# Redesigning a minibinder, one mutant at a time

Our target is the STAS/SEC14 domain-containing protein from an Anaerolineae bacterium.

Target sequence: MPYNLKWGNDEQTLLYLTLEGALSWEQLYESMQGMKDWADSVSHPIVTITDVTRADKLPLSNVLKLKPAFAIKSENTRLAIIVGMPSFQQTMVNLFMSLYKQLAGEVPVAFVETIEKAEALAARELVK

Starting binder, our first running best: MSRRRVSPRILRILRRAVRRAKRIARRYGVDGRRLARSAIAFVFAPELDEEDLEELVEELLSA

Computed backbone of the complex, before any changes:
């Protein structure tokens, strides 16, 4: 399985998605739908950490496949933290998020370089 | 679908997205037309078929 979902605590307020190796666009959508399903299984706010440090880069030449991914969101996600995304990919995600925001609303996203920084940021968000 | 029916608000959003895509393309050395087309398609897929999409792309890139 090129991705894994788990709760990071017994309170189910921190949700980890880890991507590893090569993922097709379809597998990426499956992982994001899984994350939404897990987020929707609770009614309280959560923070997500998606670690892509060990994932292969997505082919950006077919960005039409990104649109369904932006529609896969959970109302209770307070912050989505992405770990290890290269700068070009971050810039592309930011472009498409700004389009999505103007059309459909947004979930706040943060990019960090390490899982340790992600966990520190998540801890700050969860005490709010 | 009528090619003339895209709202002024949506066209403004698209023109801004095309400008941003061109700046990104210059920064990273990638094809600006292809990236701009993808940004336009992001808004309208799957509502447009390929022919209508190409016509809108030509309109926005020529403006």
């Amino acid at each position: 399985m090129p991705y894994n979902l788990k709760w990071g605590n017994d309170e189910q307020t921190l949700l980890y998605l880890t991507l590893e190796g090569a993922l097709s666009w379809e597998q990426l959508y499956e992982s994001m739908q899984g994350m939404k399903d897990w987020a929707d299984s609770v009614s309280h706010p959560i923070v997500t950490i998606t670690d892509v440090t060990r994932a292969d880069k997505l082919p950006l030449s077919n960005v039409l496949k990104l649109k369904p991914a932006f529609a896969i969101k959970s109302e209770n996600t307070r912050l989505a933290i992405i770990v290890g995304m290269p700068s070009f990919q971050q810039t592309m995600v930011n472009l498409f998020m700004s389009l999505y925001k103007q059309l459909a609303g947004e979930v706040p996203v943060a990019f960090v370089e390490t899982i340790e920084k992600a966990e520190a940021l998540a801890a700050r968000e969860l005490v709010k | 679908m009528s090619r003339r029916r895209v709202s002024p608000r949506i066209l403004r959003i698209l023109r801004r997205a095309v400008r941003r895509a061109k700046r990104i393309a210059r920064r990273y050395g990638v094809d600006g037309r292809r990236l701009a087309r993808s940004a336009i398609a992001f808004v309208f897929a799957p509502e447009l078929d390929e022919e209508d999409l190409e016509e809108l792309v030509e309109e926005l890139l020529s403006a």

Everything here about structure and binding is computed from models, and none of it has been tested in the lab.

## R34->Q + F42->M + F44->Y

This mutant, with all three mutations in helix 2 of the binder, is predicted to be deleterious, so the running best stays. Before the change, the binder's F42 sits among the target's L66, K67, F70, F96, L99 and Y100, and its backbone hydrogen-bonds to K67. F44 only grazes K67, and R34 has no steady contact. The mutant has no reliable modelled placement, so its new contacts can't be read. Losing the aromatic ring at 42 may matter, but the three mutations are not separated.

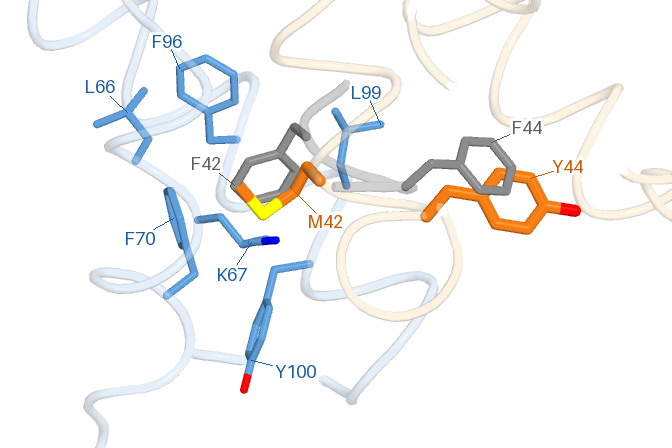
Close-up of F42->M + F44->Y, with the old side chains in gray, the new ones in orange, and the target's L66, K67, F70, F96, L99 and Y100 in blue. In every panel, a dashed line is a polar contact in that particular model; the text follows the consensus of the predictions, so the two can differ.

## Y28->A + A39->S + F42->H

Next come one mutation in helix 1 and two in helix 2, and together they make a poorer predicted binder. The running best is unchanged. Its Y28 packs against the target's F88 and T91 and hydrogen-bonds to T91, while A39 lightly touches F96 and L99. F42 fills the same pocket as before. The model can't place this mutant with confidence either. A likely factor is the loss of nonpolar bulk at 28 and 42, though we can't say which position costs more.

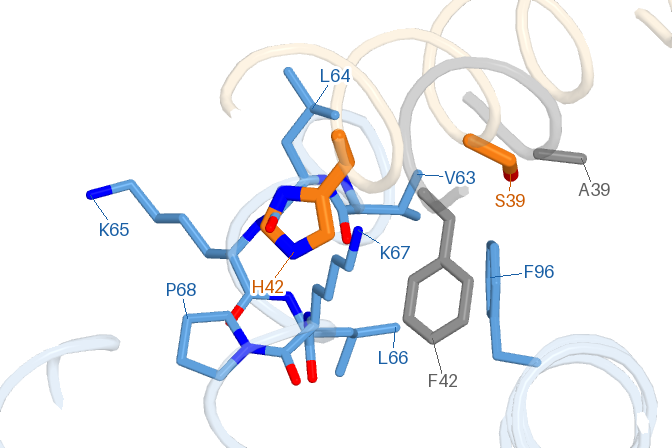
A39->S + F42->H laid onto the earlier design's pose, near the target's V63, L64, K65, L66, K67, P68 and F96.

## A21->I + I24->F + E47->Y

Two mutations in helix 1 and one in the loop after helix 2 are predicted to be deleterious as a set, and none is kept. In the running best, I24 packs on the target's T91 and L95. A21 brushes L95, and E47 brushes K67. All three replacements are bigger, so crowding is a plausible cause, but without a trustworthy pose it remains a guess. Nor does this result tell us what I24->F does by itself.

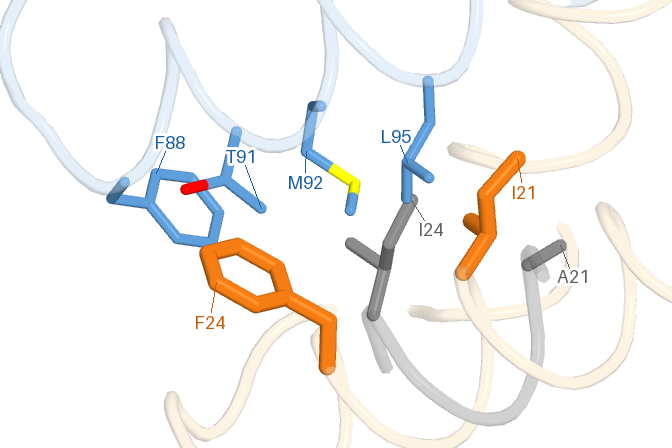
Close-up of A21->I + I24->F, with the target's F88, T91, M92 and L95.

## R20->E + E47->D

This pair is predicted to be neutral, and the running best stays as it is. R20, in helix 1, packs on the target's L95, and E20 makes only slight contact there. In the loop, D47 loses the faint touch that E47 had on K67. Elsewhere, the binder's I24 picks up M92 and R34 picks up S61. Those gains may offset the losses. If so, a positive charge at position 20 is not essential.

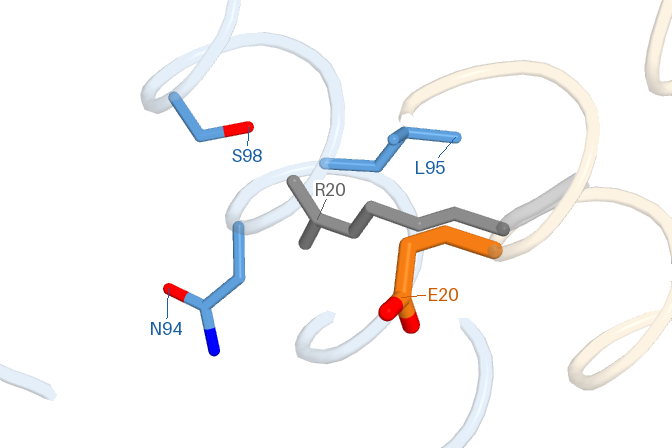
Close-up of R20->E, with the target's N94, L95 and S98.

## Y28->E

Here a single mutation near the end of helix 1 is predicted to be deleterious, and the running best is retained. Y28 packs on the target's F88 and T91 and hydrogen-bonds to T91. With E28, the model no longer settles on a dependable pose. Because nothing else changes, the loss belongs to this position. The probable reason is that glutamate puts a negative charge where an aromatic ring had been lying against F88.

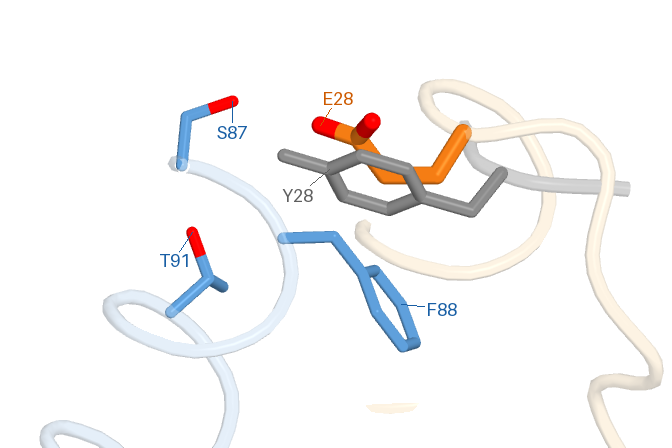
Close-up of Y28->E, with the target's S87, F88 and T91.

## A17->G + Y28->F + A39->V

This mutant is a better predicted binder, and all three mutations carry forward. F28 gives up the hydrogen bond to the target's T91 but still packs on F88 and T91, and it adds S87. In helix 2, V39 now packs firmly on L95 and L99, where A39 made only light contact. G17, in helix 1, loosens its hold on L99. The binder's I24 also reaches M92. The extra nonpolar contact at 39 may help, but the gain belongs to the set. What we can say is that the tyrosine's hydroxyl is not required in this combination.

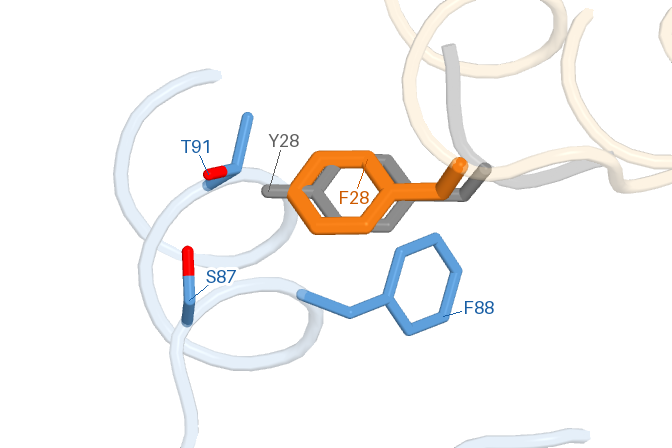
Close-up of Y28->F, with the target's S87, F88 and T91.

## I13->V + R16->S + F42->A

Measured against the new running best, this mutant is predicted to be deleterious, and nothing is carried forward. V13, in helix 1, still packs on the target's Q102 and adds L103. S16 loses a slight touch on Q102. The larger change is in helix 2: A42 keeps F96 but gives up packing on K67, F70, L99 and Y100, and its backbone hydrogen bond shifts from K67 to Y100. A45 loses its own backbone hydrogen bond to K67, although P46 now packs there. The small alanine probably leaves the pocket underfilled, but the other two mutations could contribute.

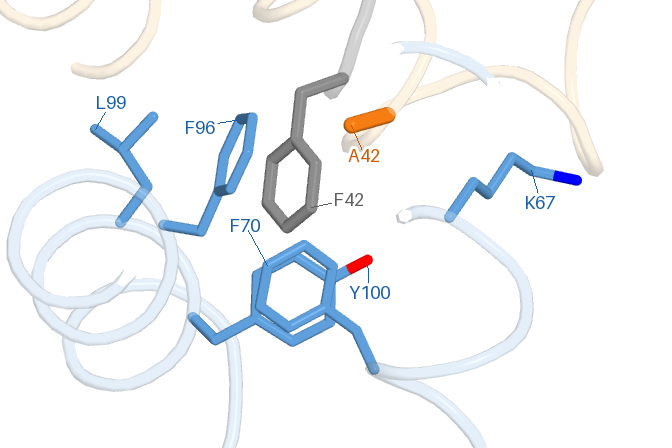
Close-up of F42->A, with the target's K67, F70, F96, L99 and Y100.

## I24->F

We return to position 24, this time with one mutation alone, and it is predicted to be strongly beneficial. F24 joins the running best. The new ring packs on the target's F88, T91 and M92, giving up the contact I24 had with L95. Around it, the binder's L35 gains L95 and F96, and S38 gains F96, while F28 lets go of S87. A larger aromatic side chain probably suits this nonpolar patch. The same mutation sat in a losing mutant earlier, so its value seems to depend on its neighbors.

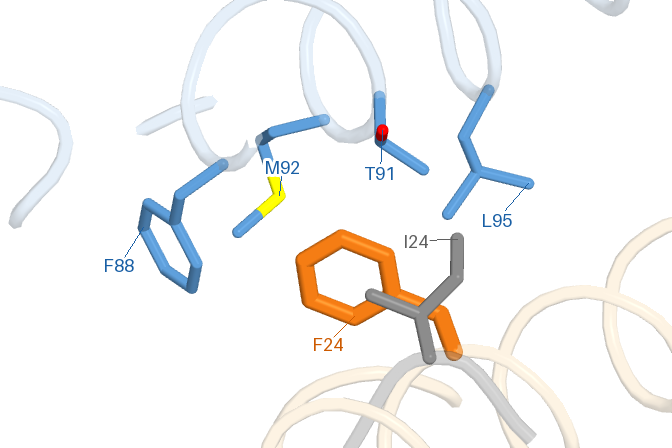
Close-up of I24->F, with the target's F88, T91, M92 and L95.

## R33->W

This single mutation in helix 2 is predicted to be strongly deleterious, and R33 stays. R33 has no steady contact with the target, so there is no lost interaction to blame. With W33, the model finds no convincing pose at all. The contacts don't explain the result. It does warn us that a position away from the interface is not automatically safe to change.

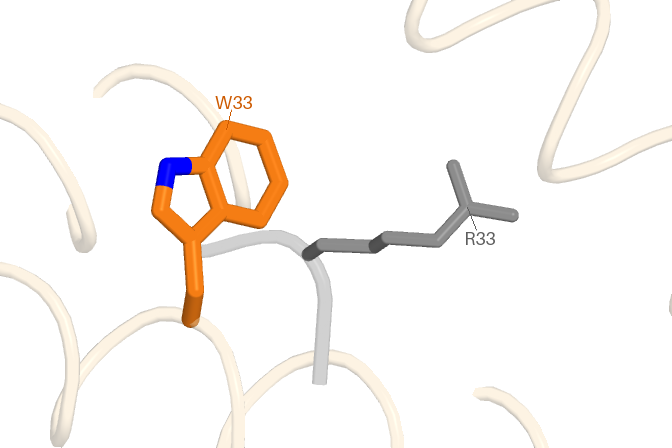
R33->W laid onto the earlier design's pose, with no target residue close enough to be drawn.

## A45->D + E59->R

The pair is predicted to be beneficial, and both mutations are kept. In the loop after helix 2, A45 barely reaches the target's K67, whereas D45 makes a backbone hydrogen bond to it. E59 and its replacement R59, both in helix 3, have no steady target contact. An acidic side chain near a lysine is favorable in charge, which may add to the effect. Still, the two mutations are not tested apart.

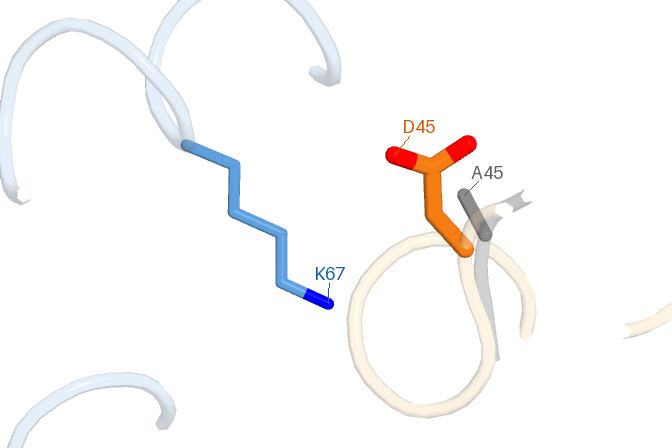
Close-up of A45->D, with the target's K67.

## F24->W + R34->H + V39->L

With one mutation in helix 1 and two in helix 2, this mutant is a much poorer predicted binder, so the running best holds. F24 had been packing on the target's F88, T91 and M92, and V39 on F96 and L99. R34 had only a slight touch on S61. No believable pose comes out for the mutant. Both tryptophan and leucine are larger than what they replace, so a poor fit is possible, but the set doesn't show where the trouble starts.

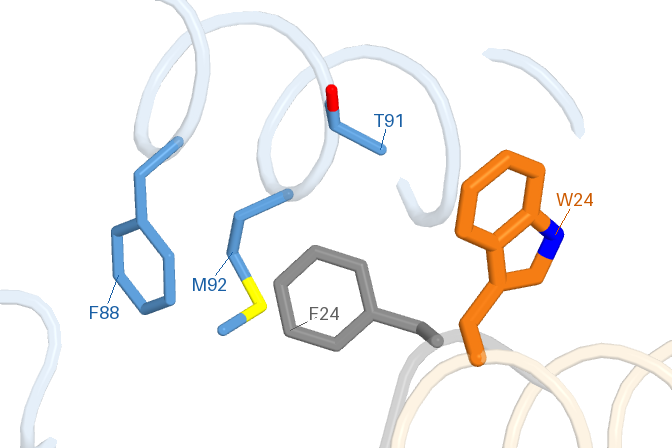
F24->W laid onto the earlier design's pose, near the target's F88, T91 and M92.

## F24->I + V39->A + D45->A

Three positions go back to their starting residues here, and the mutant is predicted to be strongly deleterious. The running best keeps F24, V39 and D45. I24 holds on to the target's F88, T91 and M92 and regains L95. A39, however, only skims L95, F96 and L99, and the binder's L35 loses L95 and F96. F42 also drops L64. A45 keeps the backbone hydrogen bond to K67, and there are small gains elsewhere: V30 on F88, S38 on V63, and a backbone hydrogen bond from V43 to K67. Reduced nonpolar packing from helix 2 is a reasonable suspect, but not a proven one.

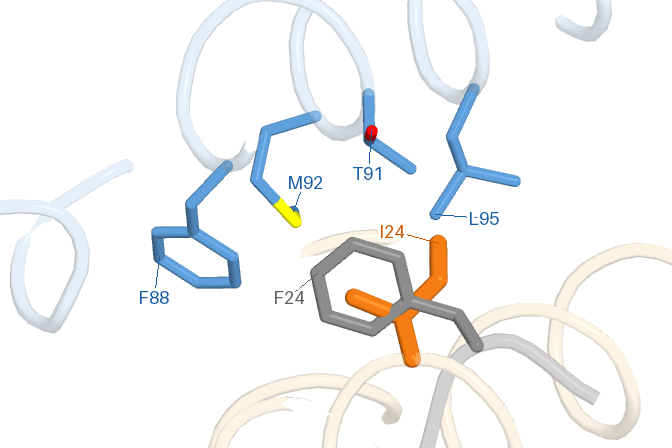
Close-up of F24->I, with the target's F88, T91, M92 and L95.

## F24->I + V30->I + A41->R

F24->I appears again with different partners, and this mutant is predicted to be beneficial. All three mutations enter the running best. I24 now packs on the target's T91 and L95, without F88 and M92. In the loop between helices 1 and 2, I30 packs on F88, which V30 hardly reached. R41, in helix 2, still packs on L64, as A41 did. One contact disappears, the hydrogen bond from R20 to S98. The slightly larger isoleucine at 30 may make up for the ring lost at 24, though the contributions can't be divided.

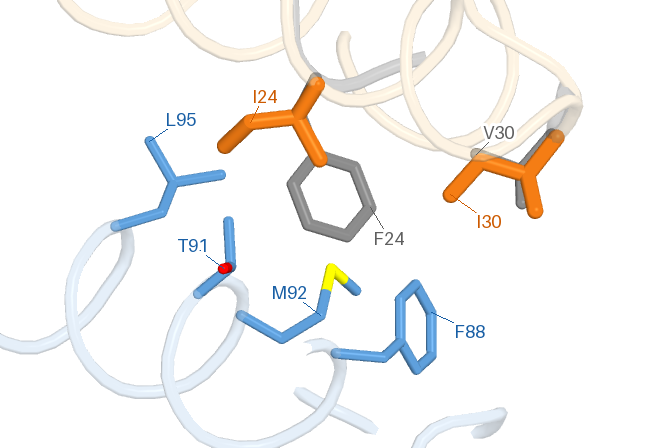
Close-up of F24->I + V30->I, with the target's F88, T91, M92 and L95.

## I10->N + G32->A + D49->S

Spread over helix 1, helix 2 and the following loop, these mutations are predicted to be neutral together, and the running best does not change. N10 skims the target's L103 just as I10 did. Positions 32 and 49 have no steady target contact before or after. With so little contact at stake, a small effect is unsurprising.

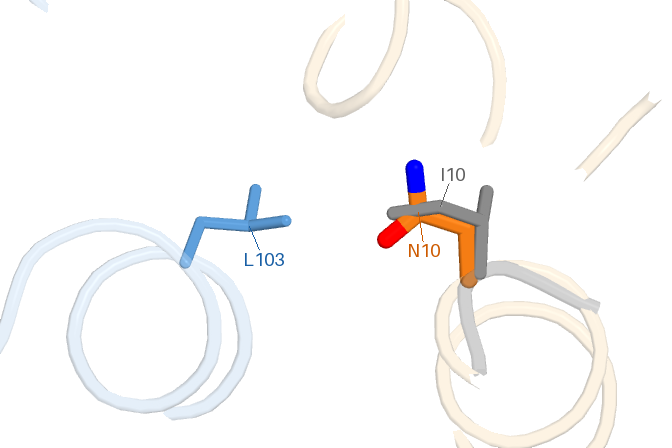
Close-up of I10->N, with the target's L103.

## R9->I + I30->F + L35->D

This mutant is predicted to be strongly deleterious, and the running best stays. In helix 1, the side chain of R9 hydrogen-bonds to the backbone of the target's Q102, which isoleucine's side chain cannot do. I30 packs on F88, and L35, in helix 2, packs on M92, L95 and F96. The model offers no secure pose for the mutant. A charged aspartate facing those nonpolar residues is a likely problem, but the mutations at 9 and 30 may share the blame.

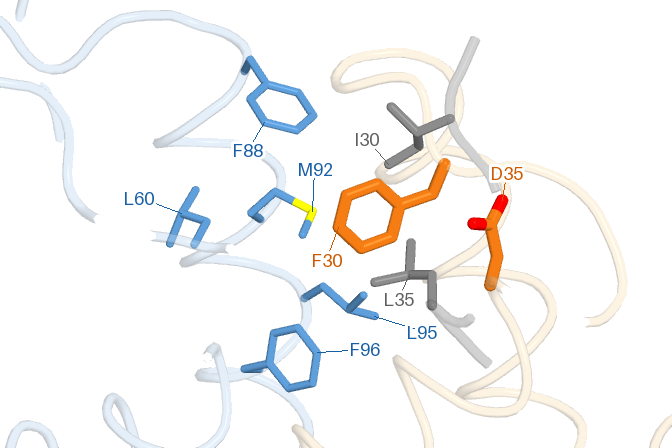
I30->F + L35->D laid onto the earlier design's pose, near the target's L60, F88, M92, L95 and F96.

## S38->V + D45->W

The pair makes a far poorer predicted binder, and neither mutation is kept. Locally, this looks surprising: V38, in helix 2, keeps the target's F96 and adds V63, while W45 grazes K67 much as D45 did. R20 even regains its hydrogen bond to S98. But the binder's L35 loses L95 and F96, and V39 loses F96. The bulkier side chains may disturb their neighbors, and we can't tell which one does it.

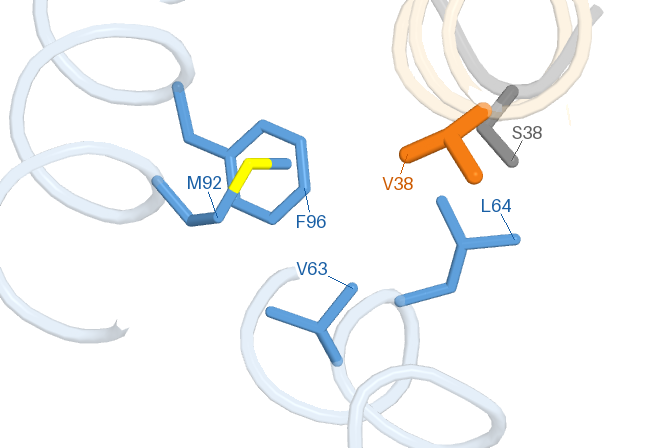
Close-up of S38->V, with the target's V63, L64, M92 and F96.

## R27->Q

This lone mutation in helix 1 is predicted to be neutral, so the running best remains. R27 only brushes the target's S87 and T91, and Q27 has no steady contact. The binder's V43 also loses its packing on L103. Since removing the charge costs little, R27 is probably not a major contributor.

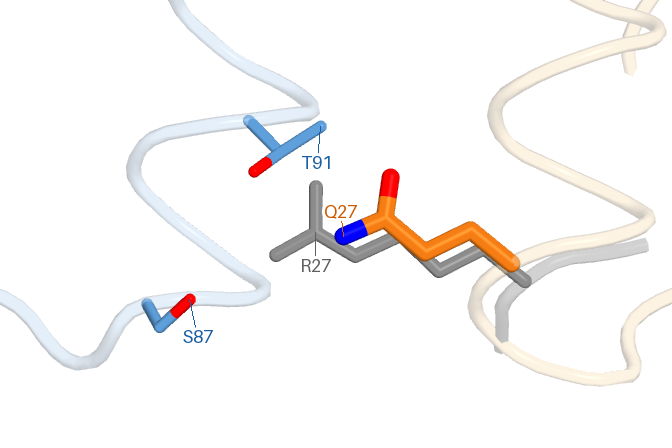
Close-up of R27->Q, with the target's S87 and T91.

## I10->V + F42->L + D45->Y

Together, these mutations in helix 1, helix 2 and the loop are predicted to be strongly deleterious, and the running best is left intact. F42 had been packing on the target's L64, K67, F70, F96, L99 and Y100, with its backbone hydrogen-bonded to K67. I10 and D45 make only slight contacts, with L103 and K67. The mutant yields no solid pose. Leucine is nonpolar but lacks a ring, which may be the weakness, although D45->Y could also matter.

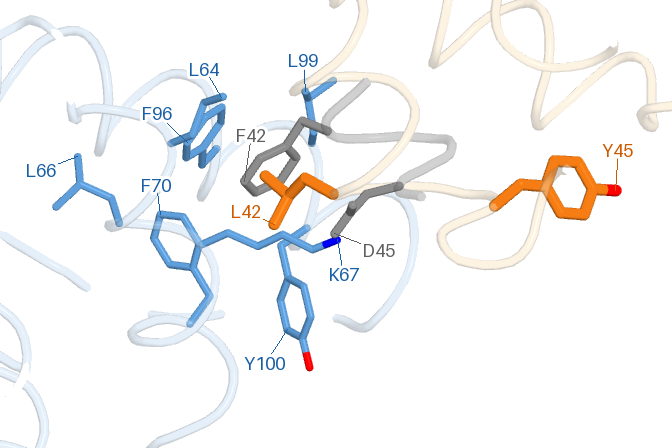
Close-up of F42->L + D45->Y, with the target's L64, L66, K67, F70, F96, L99 and Y100.

## The overall best

The last running best is our overall best, and it is predicted to bind far better than the start. It carries A17->G, Y28->F, V30->I, A39->V, A41->R, A45->D and E59->R. Position 24 has gone from isoleucine to phenylalanine and back.

Final binder: MSRRRVSPRILRILRRGVRRAKRIARRFGIDGRRLARSVIRFVFDPELDEEDLEELVERLLSA

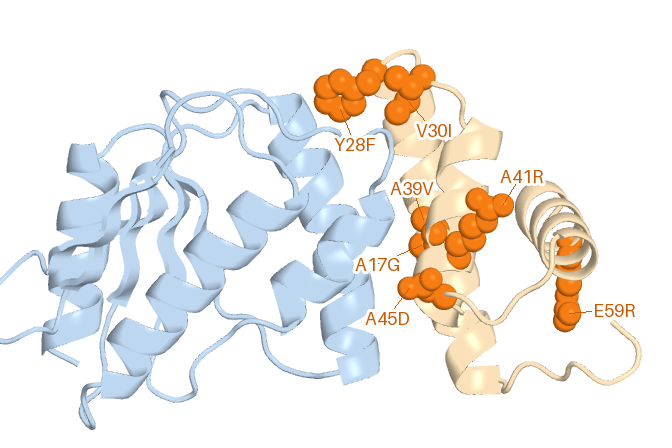
The whole final complex, with the target in pale blue, the binder in pale orange, and the side chains that differ from the start shown as orange spheres.

## What this target wants from a binder

The predictions favor a mostly nonpolar face built from helices 1 and 2. Its center is F42, packed among the target's L64, K67, F70, F96, L99 and Y100. Methionine, histidine, alanine and leucine all appear there in losing mutants, always with other mutations, so the advice is to keep phenylalanine.

At position 28, the predictions favor an aromatic ring against F88 and T91. Glutamate alone is deleterious, alanine is in a losing set, and phenylalanine is in a winning one. Position 24 wants a nonpolar side chain, but the choice between isoleucine and phenylalanine depends on the surroundings. Tryptophan has only been seen in a losing set.

Around them, L35 and V39 cover L95 and F96, with V39 also on L99, and I30 packs on F88. Medium-sized nonpolar side chains look best here. Aspartate at 35, phenylalanine at 30, and serine, alanine or leucine at 39 all occur in losing sets. R9 adds a hydrogen bond to the backbone of Q102 and is worth keeping, though its loss was never tested alone.

Near K67, aspartate at 45 is the favored choice, while alanine, tryptophan and tyrosine there came in losing sets. R41 is compatible with packing on L64. Charge matters less at the edges: R27->Q is neutral, and so is R20->E alongside E47->D.

What should we avoid? Above all, a negative charge at 28, and probably one at 35. Be wary of extra bulk, too, even away from the target, as R33->W shows. And test mutations singly where possible, because many of these lessons still rest on combinations.